Nanobody designs against a DUF5659 domain-containing protein

The target is a DUF5659 domain-containing protein from Thermodesulfobacteriota, and this sequence may be just one domain of it: MEPQWLYTQLSIVAERLGIALLETNLKHEKPPVKSGICKIGRRYIVITDRQDPIEKRIDLLASCLKLHDLNHVYLLPKIRDFLDRQ

The starting binder is a 126-residue nanobody: QVQLQESGGGLVQAGGSLRLSCAASGNISSYDIVGWYRQAPGKERELVASIILGTLPVYADSVKGRFTISRDNAKNTVYLQMNSLKPEDTAVYYCAASNLEMYGPGFYSLKGDGYWGQGTQVTVSS

The two are predicted to dock like this:
Amino acid sequence: MEPQWLYTQLSIVAERLGIALLETNLKHEKPPVKSGICKIGRRYIVITDRQDPIEKRIDLLASCLKLHDLNHVYLLPKIRDFLDRQ
Amino acid sequence: QVQLQESGGGLVQAGGSLRLSCAASGNISSYDIVGWYRQAPGKERELVASIILGTLPVYADSVKGRFTISRDNAKNTVYLQMNSLKPEDTAVYYCAASNLEMYGPGFYSLKGDGYWGQGTQVTVSS
């Protein structure tokens, strides 16, 4: 499964769930910021570093998705299988 | 620890603009999240815009492209520029400041309830 395609599909699911995905060069921020997941009220925010390996960005986004009830969300079979294995 | 006071609310016609200010009594730059929330009658309070971890702006989808959050550390003040206002933007707007704490690998949560201003009314007439 192509990693960029997977990341794109997970990003689409995140948008449907109302998750904010921030993609930036975190090492250039002042003060420096680490990637992670933040919850403010009911809204999740995923903070990603474009300079991180794609696998790290995928794992972070997937971790946020797995905090949601996905049983009633349409997922491509490959995406559901991927998330179930995480 | 910090007292927050909003100003700049008022009545404006649809399509108009307002600039909200949030003056802080303490060092606003020491907080991990500073921003604006709003609450319309009968609805839950929602995030409008915030600066996360000192640098990262986040906006509600309903205000992207119309609202801009900014901060002036020298004046210890946070601003919300609101353009192209709609009747749906009518609400009490609150300034809030909070800190984050890590509670697991890669996870941040709010530390406590945060600090809140008293709110300023924004009313957008059609």

Structures and outcomes alike are computed, with no lab measurement behind them. Numbering runs sequentially along each chain, not by an antibody scheme.

The starting design sits across the target's strands and neighbouring loops. CDR2 covers target Leu22, Val33, Ile40, Ile45 and Ile47, with Thr55 hydrogen-bonding to target Glu29, while Ile33 of CDR1 also rests on target Ile40. In CDR3, Gly106 and Tyr108 pair their backbones with target Ile37. Framework Asp61 forms a salt bridge with target Arg43, which also lies near the binder's like-charged Lys64. Each candidate is made from, and compared with, the best design so far, called the baseline.

Candidate 1. Leu56→Ile/Tyr59→His gives a poorer predicted binder. In the baseline's CDR2, Leu56 lies against target Ile47 and Tyr59 makes a backbone hydrogen bond to target Arg43. The candidate has no reliable pose, so its contacts cannot say which change matters.

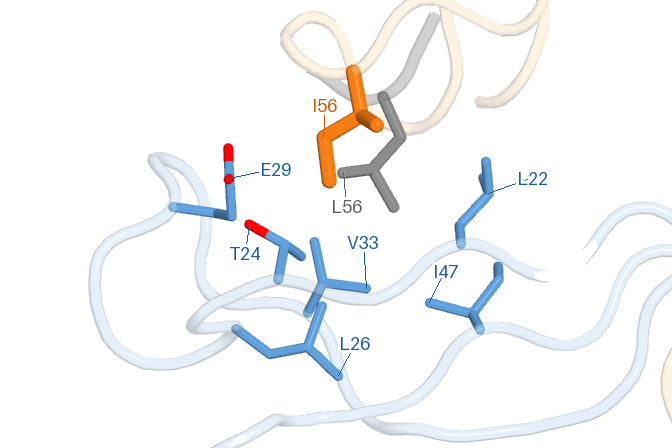
Leu56→Ile overlaid on the baseline pose near target Leu22 and Ile47, with the old side chain gray, the new one orange and target residues blue. The close-ups each come from a single predicted structure, whose polar contacts are dashed; the description keeps to bonds found in a majority of the models.

Candidate 2. Ile52→Phe/Phe107→Lys leaves predicted binding about level. In CDR2, Phe52 keeps target Ile40 and Ile45 and adds Leu22. In CDR3, Phe107 lies against target Ile37 and Leu67, whereas Lys107 only grazes Ile37. A gain may offset a loss, and the baseline stays.

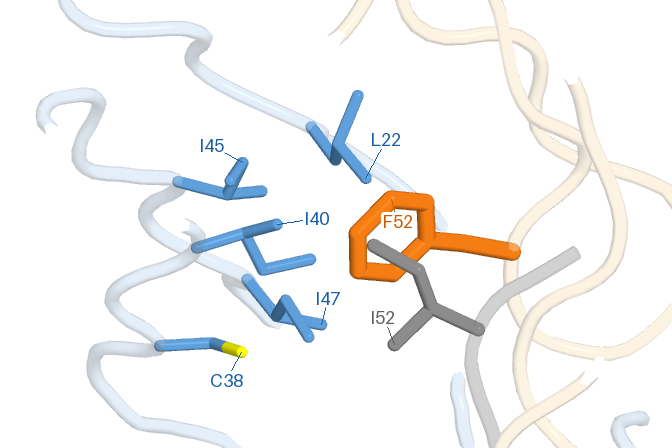
Ile52→Phe among target Leu22, Ile40 and Ile45.

Candidate 3. Phe107→Met/Tyr108→Asp makes a far poorer predicted binder, with no dependable pose. Both CDR3 rings go, including that of Tyr108, which covers target Gly36 and Cys38. A short, charged aspartate is plausibly a bad match for that surface, though the methionine may contribute.

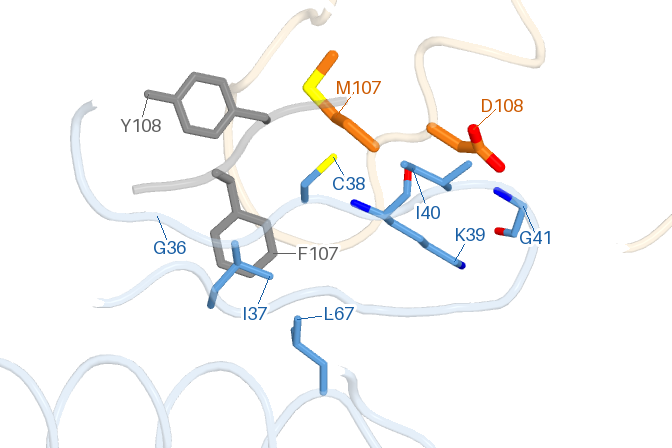
Phe107→Met/Tyr108→Asp overlaid on the baseline pose near target Ile37, Cys38 and Leu67.

Candidate 4. With Val58→Thr/Gly106→Ala, predicted binding is essentially unchanged. Val58 in CDR2 sits against target Leu22 and Ile45, while the more polar threonine only brushes Ala20 and Ile45. Ala106 keeps the backbone bond to target Ile37, suggesting room for a small side chain. Neither change is kept.

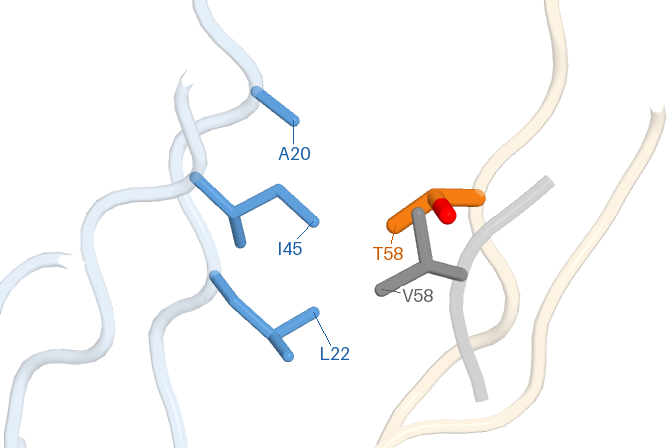
Val58→Thr beside target Ala20, Leu22 and Ile45.

Candidate 5. Leu56→Ile/Phe107→Leu is a poorer predicted binder, again without a trustworthy pose. The old residues lie against target Ile47, and Ile37 and Leu67, respectively. Isoleucine at 56, shared with candidate 1, may branch too near the backbone to fit, but it is never tried alone.

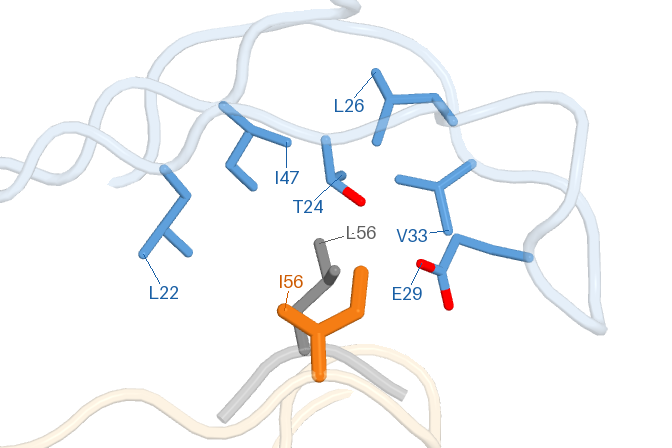
Leu56→Ile overlaid on the baseline pose near target Leu22, Val33 and Ile47.

Candidate 6. Thr55→Arg yields a better predicted binder and becomes the baseline. Threonine hydrogen-bonds to target Glu29 and touches Lys30. Arginine instead forms a salt bridge with Glu29, and both lies against and hydrogen-bonds to target Thr24. Its length and positive charge probably suit this polar edge. Nearby, binder Leu53 gains target Ile47.

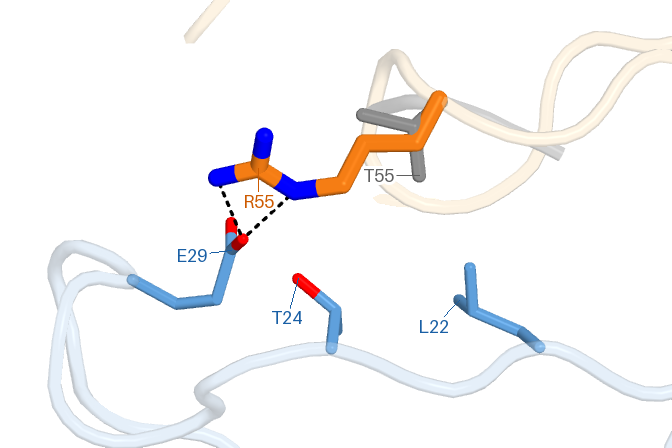
Thr55→Arg with target Thr24 and Glu29, the old binder overlaid on the new pose.

Candidate 7. Phe107→Leu/Tyr108→Trp produces a much poorer predicted binder. Leu107 keeps target Ile37 but loses Leu67. In this baseline, Tyr108 hydrogen-bonds to the backbone of target Lys34 and covers Lys34, Gly36 and Cys38. Tryptophan retains only Cys38 and the Ile37 backbone pairing, so the larger ring may fit badly, although the leucine could share the blame.

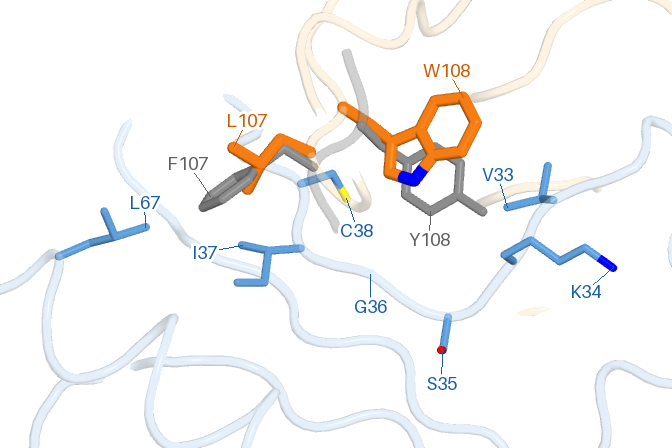
Phe107→Leu/Tyr108→Trp near target Lys34, Ile37, Cys38 and Leu67.

Candidate 8. Leu56→Trp/Leu100→Arg results in a far poorer predicted binder whose pose is uncertain. In the baseline, Leu56 now rests on target Ala20 and Leu22, and Leu100 of CDR3 on target Cys38. Either a bulky ring or a charge could disturb these nonpolar contacts.

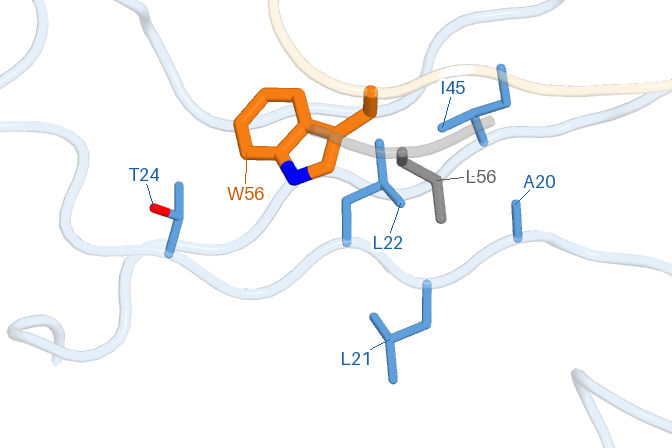
Leu56→Trp near target Ala20, Leu22 and Thr24.

Candidate 9. Ile52→Ala/Tyr108→Phe is a poorer predicted binder. Ile52 lightly touches target Leu22 and Ile40, and alanine only skims Ile45. Phe108 still covers the stretch from target Lys34 to Cys38 but has no hydroxyl, and the hydrogen bond to the Lys34 backbone disappears. That bond or the bulk at 52 could account for the drop.

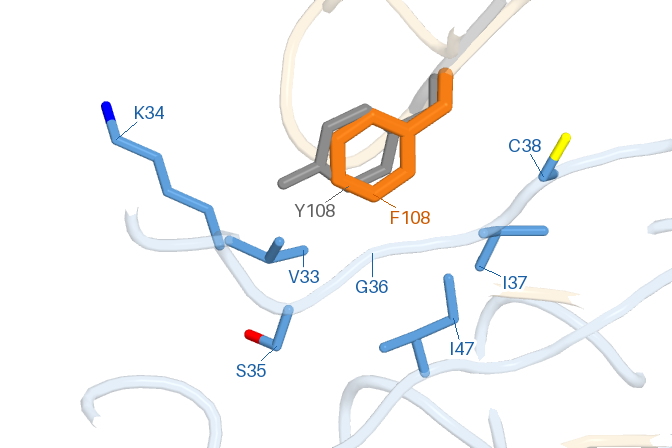
Tyr108→Phe along target Lys34, Ser35, Gly36 and Cys38.

Candidate 10. Phe107→Thr on its own makes a poorer predicted binder. Threonine loses target Leu67 and hardly reaches Ile37, so it may be too short. Lys107 makes similarly little contact in candidate 2 without a net cost, however, so lost packing may not be the whole explanation.

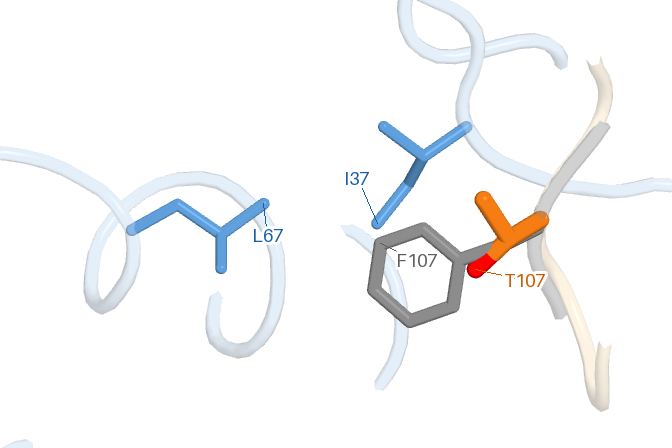
Phe107→Thr facing target Ile37 and Leu67.

Candidate 11. Tyr108→Asp, this time alone, gives a poorer predicted binder. The ring's packing and the bonds to target Lys34 and Ile37 give way to a faint touch on Lys39. The pose shifts, and binder Tyr59 and Asp61 lose their bonds to target Arg43. Tyr108 thus appears to help position the whole nanobody.

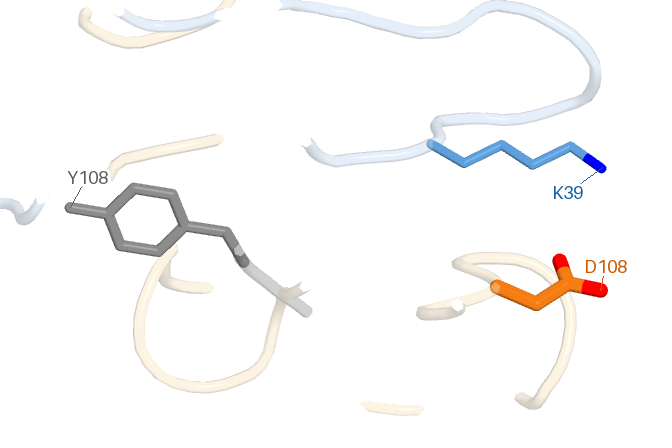
Tyr108→Asp near target Lys39, the old binder overlaid on the new pose.

Candidate 12. Leu53→Tyr is neither a better nor a poorer predicted binder, and is not kept. Leucine in CDR2 touches target Leu22, Val33 and Ile47, while tyrosine keeps only Val33. Gains elsewhere, including a salt bridge from binder Glu44 to target Arg42, might compensate, though other contacts are lost too.

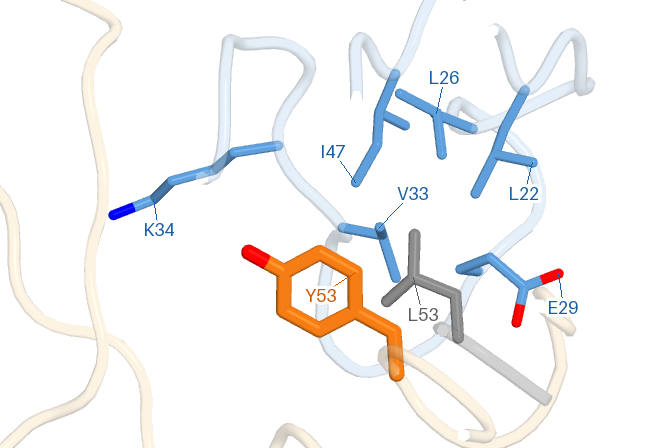
Leu53→Tyr among target Leu22, Val33 and Ile47.

Candidate 13. Gly106→Ser/Phe107→Arg is a better predicted binder, and both changes carry forward. Serine preserves the backbone bond to target Ile37. Arginine, whose long stem can pack like a nonpolar side chain, stays against Ile37 but here misses Leu67. Binder Tyr108 adds packing on Ile37. These modest differences neither clearly explain the gain nor single out one change.

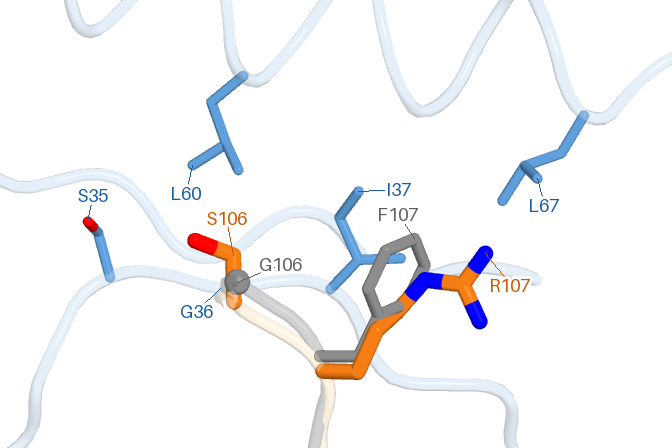
Gly106→Ser/Phe107→Arg beside target Gly36, Ile37 and Leu67.

Candidate 14. Asp32→His/Ile33→Val gives a far better predicted binder and is the new baseline. In CDR1, Asp32 has no consistent target contact, whereas histidine lies against target Pro31 and hydrogen-bonds to its backbone. Binder Val33 keeps isoleucine's contact with target Ile40. Framework Leu47 also gains target Gly41, and Tyr108 gains target Val33. A polar ring plausibly suits the proline-containing loop, but the valine's share cannot be separated.

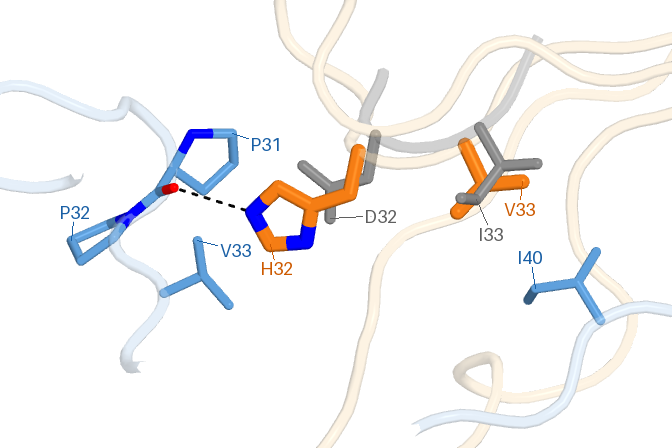
Asp32→His/Ile33→Val with target Pro31, Pro32 and Ile40.

Candidate 15. Arg55→Ala/Leu56→Phe makes a poorer predicted binder. Alanine gives up the bonds to target Thr24 and Glu29 and finds no lasting contact. Phe56 keeps target Leu22 and adds Thr24. The missing polar bonds are the likelier cause, given candidate 6.

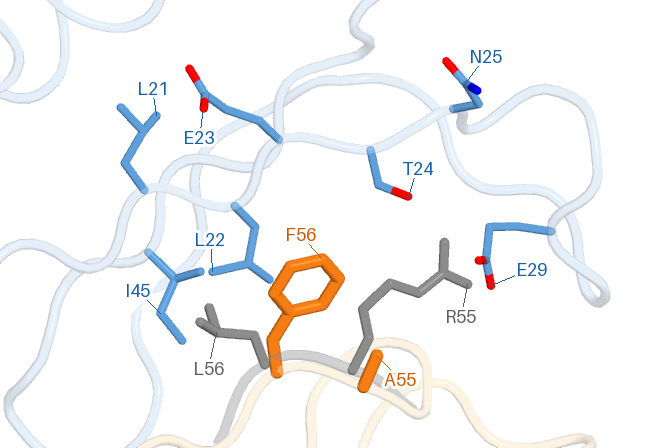
Arg55→Ala/Leu56→Phe near target Leu22, Thr24 and Glu29.

Candidate 16. With Ser30→Thr/Arg55→Val, the design is a poorer predicted binder. Either residue at CDR1 position 30 only grazes target Lys30 and Pro31. Val55 trades the bonds to target Thr24 and Glu29 for packing on Leu22, which seems an inadequate substitute.

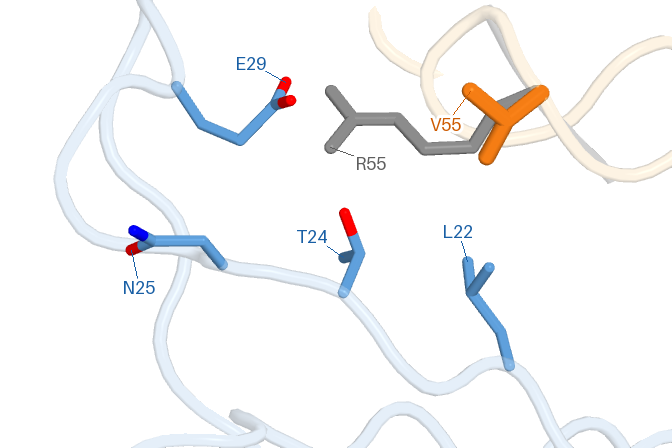
Arg55→Val near target Leu22, Thr24 and Glu29.

Candidate 17. Leu100→Met/Arg107→Pro is a much poorer predicted binder. Methionine keeps target Cys38 and adds Ile47. Arg107 reaches both target Ile37 and Leu67 in this baseline, but proline touches only Ile37. Binder Ser106 loses its backbone bond to Ile37, while Tyr108 gains one to target Lys39. Proline's rigid backbone may distort the pairing, though it is not tested alone.

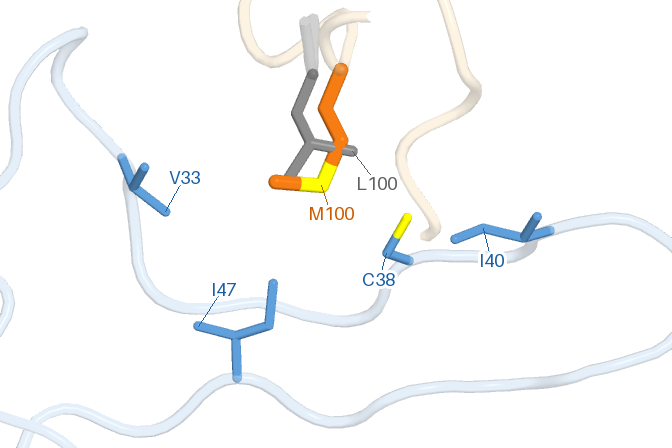
Leu100→Met among target Val33, Cys38 and Ile47.

Candidate 18. Ile52→Met/Leu110→Met yields a far poorer predicted binder. Met52 extends from target Ile40 to Cys38, Ile45 and Ile47, and Met110 in CDR3 turns a light touch on Ile40 into full packing. Binder Leu53, however, loses target Glu29 and Ile47. Crowding is possible, but the contacts do not explain so large a drop.

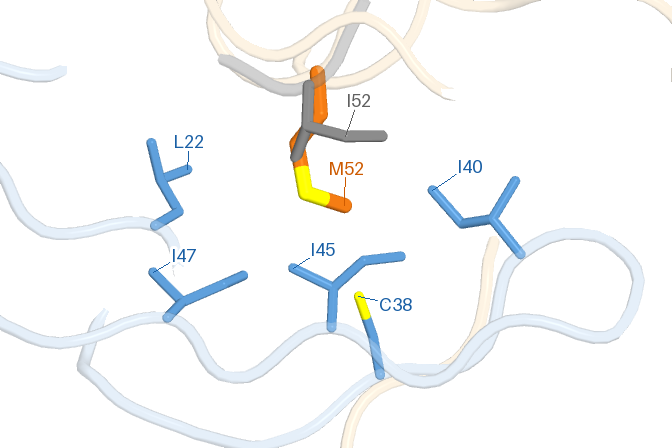
Ile52→Met among target Cys38, Ile40, Ile45 and Ile47.

Candidate 19. His32→Leu/Arg107→Leu produces a poorer predicted binder. Leu32 lies against target Pro31 and Val33, but its side chain cannot make histidine's hydrogen bond. Leu107 loses target Leu67 and scarcely meets Ile37. Either loss could matter.

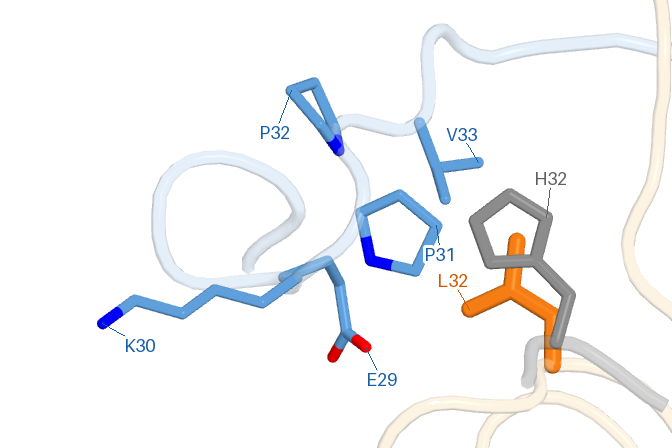
His32→Leu beside target Pro31, Pro32 and Val33.

The best design overall is candidate 14, carrying Asp32→His/Ile33→Val/Thr55→Arg/Gly106→Ser/Phe107→Arg. It is a far better predicted binder than the start, and its interface is modelled with confidence.

Its sequence is: QVQLQESGGGLVQAGGSLRLSCAASGNISSYHVVGWYRQAPGKERELVASIILGRLPVYADSVKGRFTISRDNAKNTVYLQMNSLKPEDTAVYYCAASNLEMYGPSRYSLKGDGYWGQGTQVTVSS

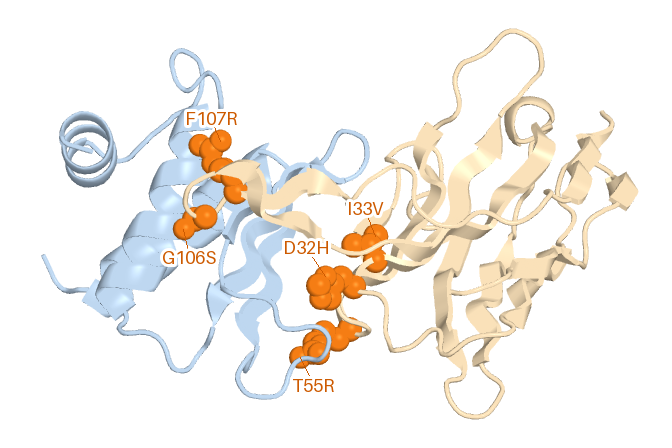
The final complex, with the target pale blue, the binder pale orange and side chains that differ from the start as orange spheres.

Against this target, the predictions favor a nonpolar centre with well-placed polar bonds around it. Binder Val33, Leu47, Ile52, Leu53, Leu56, Val58 and Leu100 cover the hydrophobic face around target Leu22, Cys38, Ile40, Ile45 and Ile47. Medium aliphatic side chains serve here, and extra contacts alone do not mean better predicted binding.

In CDR3, the predictions favor keeping the backbone pairing with target Ile37, with a small residue at 106, a long one such as arginine at 107, and tyrosine at 108 to reach the target Lys34 backbone. At the edges they favor arginine at 55 for target Thr24 and Glu29, and histidine at 32 for target Pro31, the latter introduced together with Val33. Binder Tyr59 and Asp61 keep their bonds to target Arg43.

The clearest changes to avoid, each tested alone, are aspartate at 108 and threonine at 107. On the weaker evidence of paired changes, the predictions also disfavor leucine or proline at 107, other rings at 108, small nonpolar residues at 55, isoleucine or tryptophan at 56, and methionine at both 52 and 110.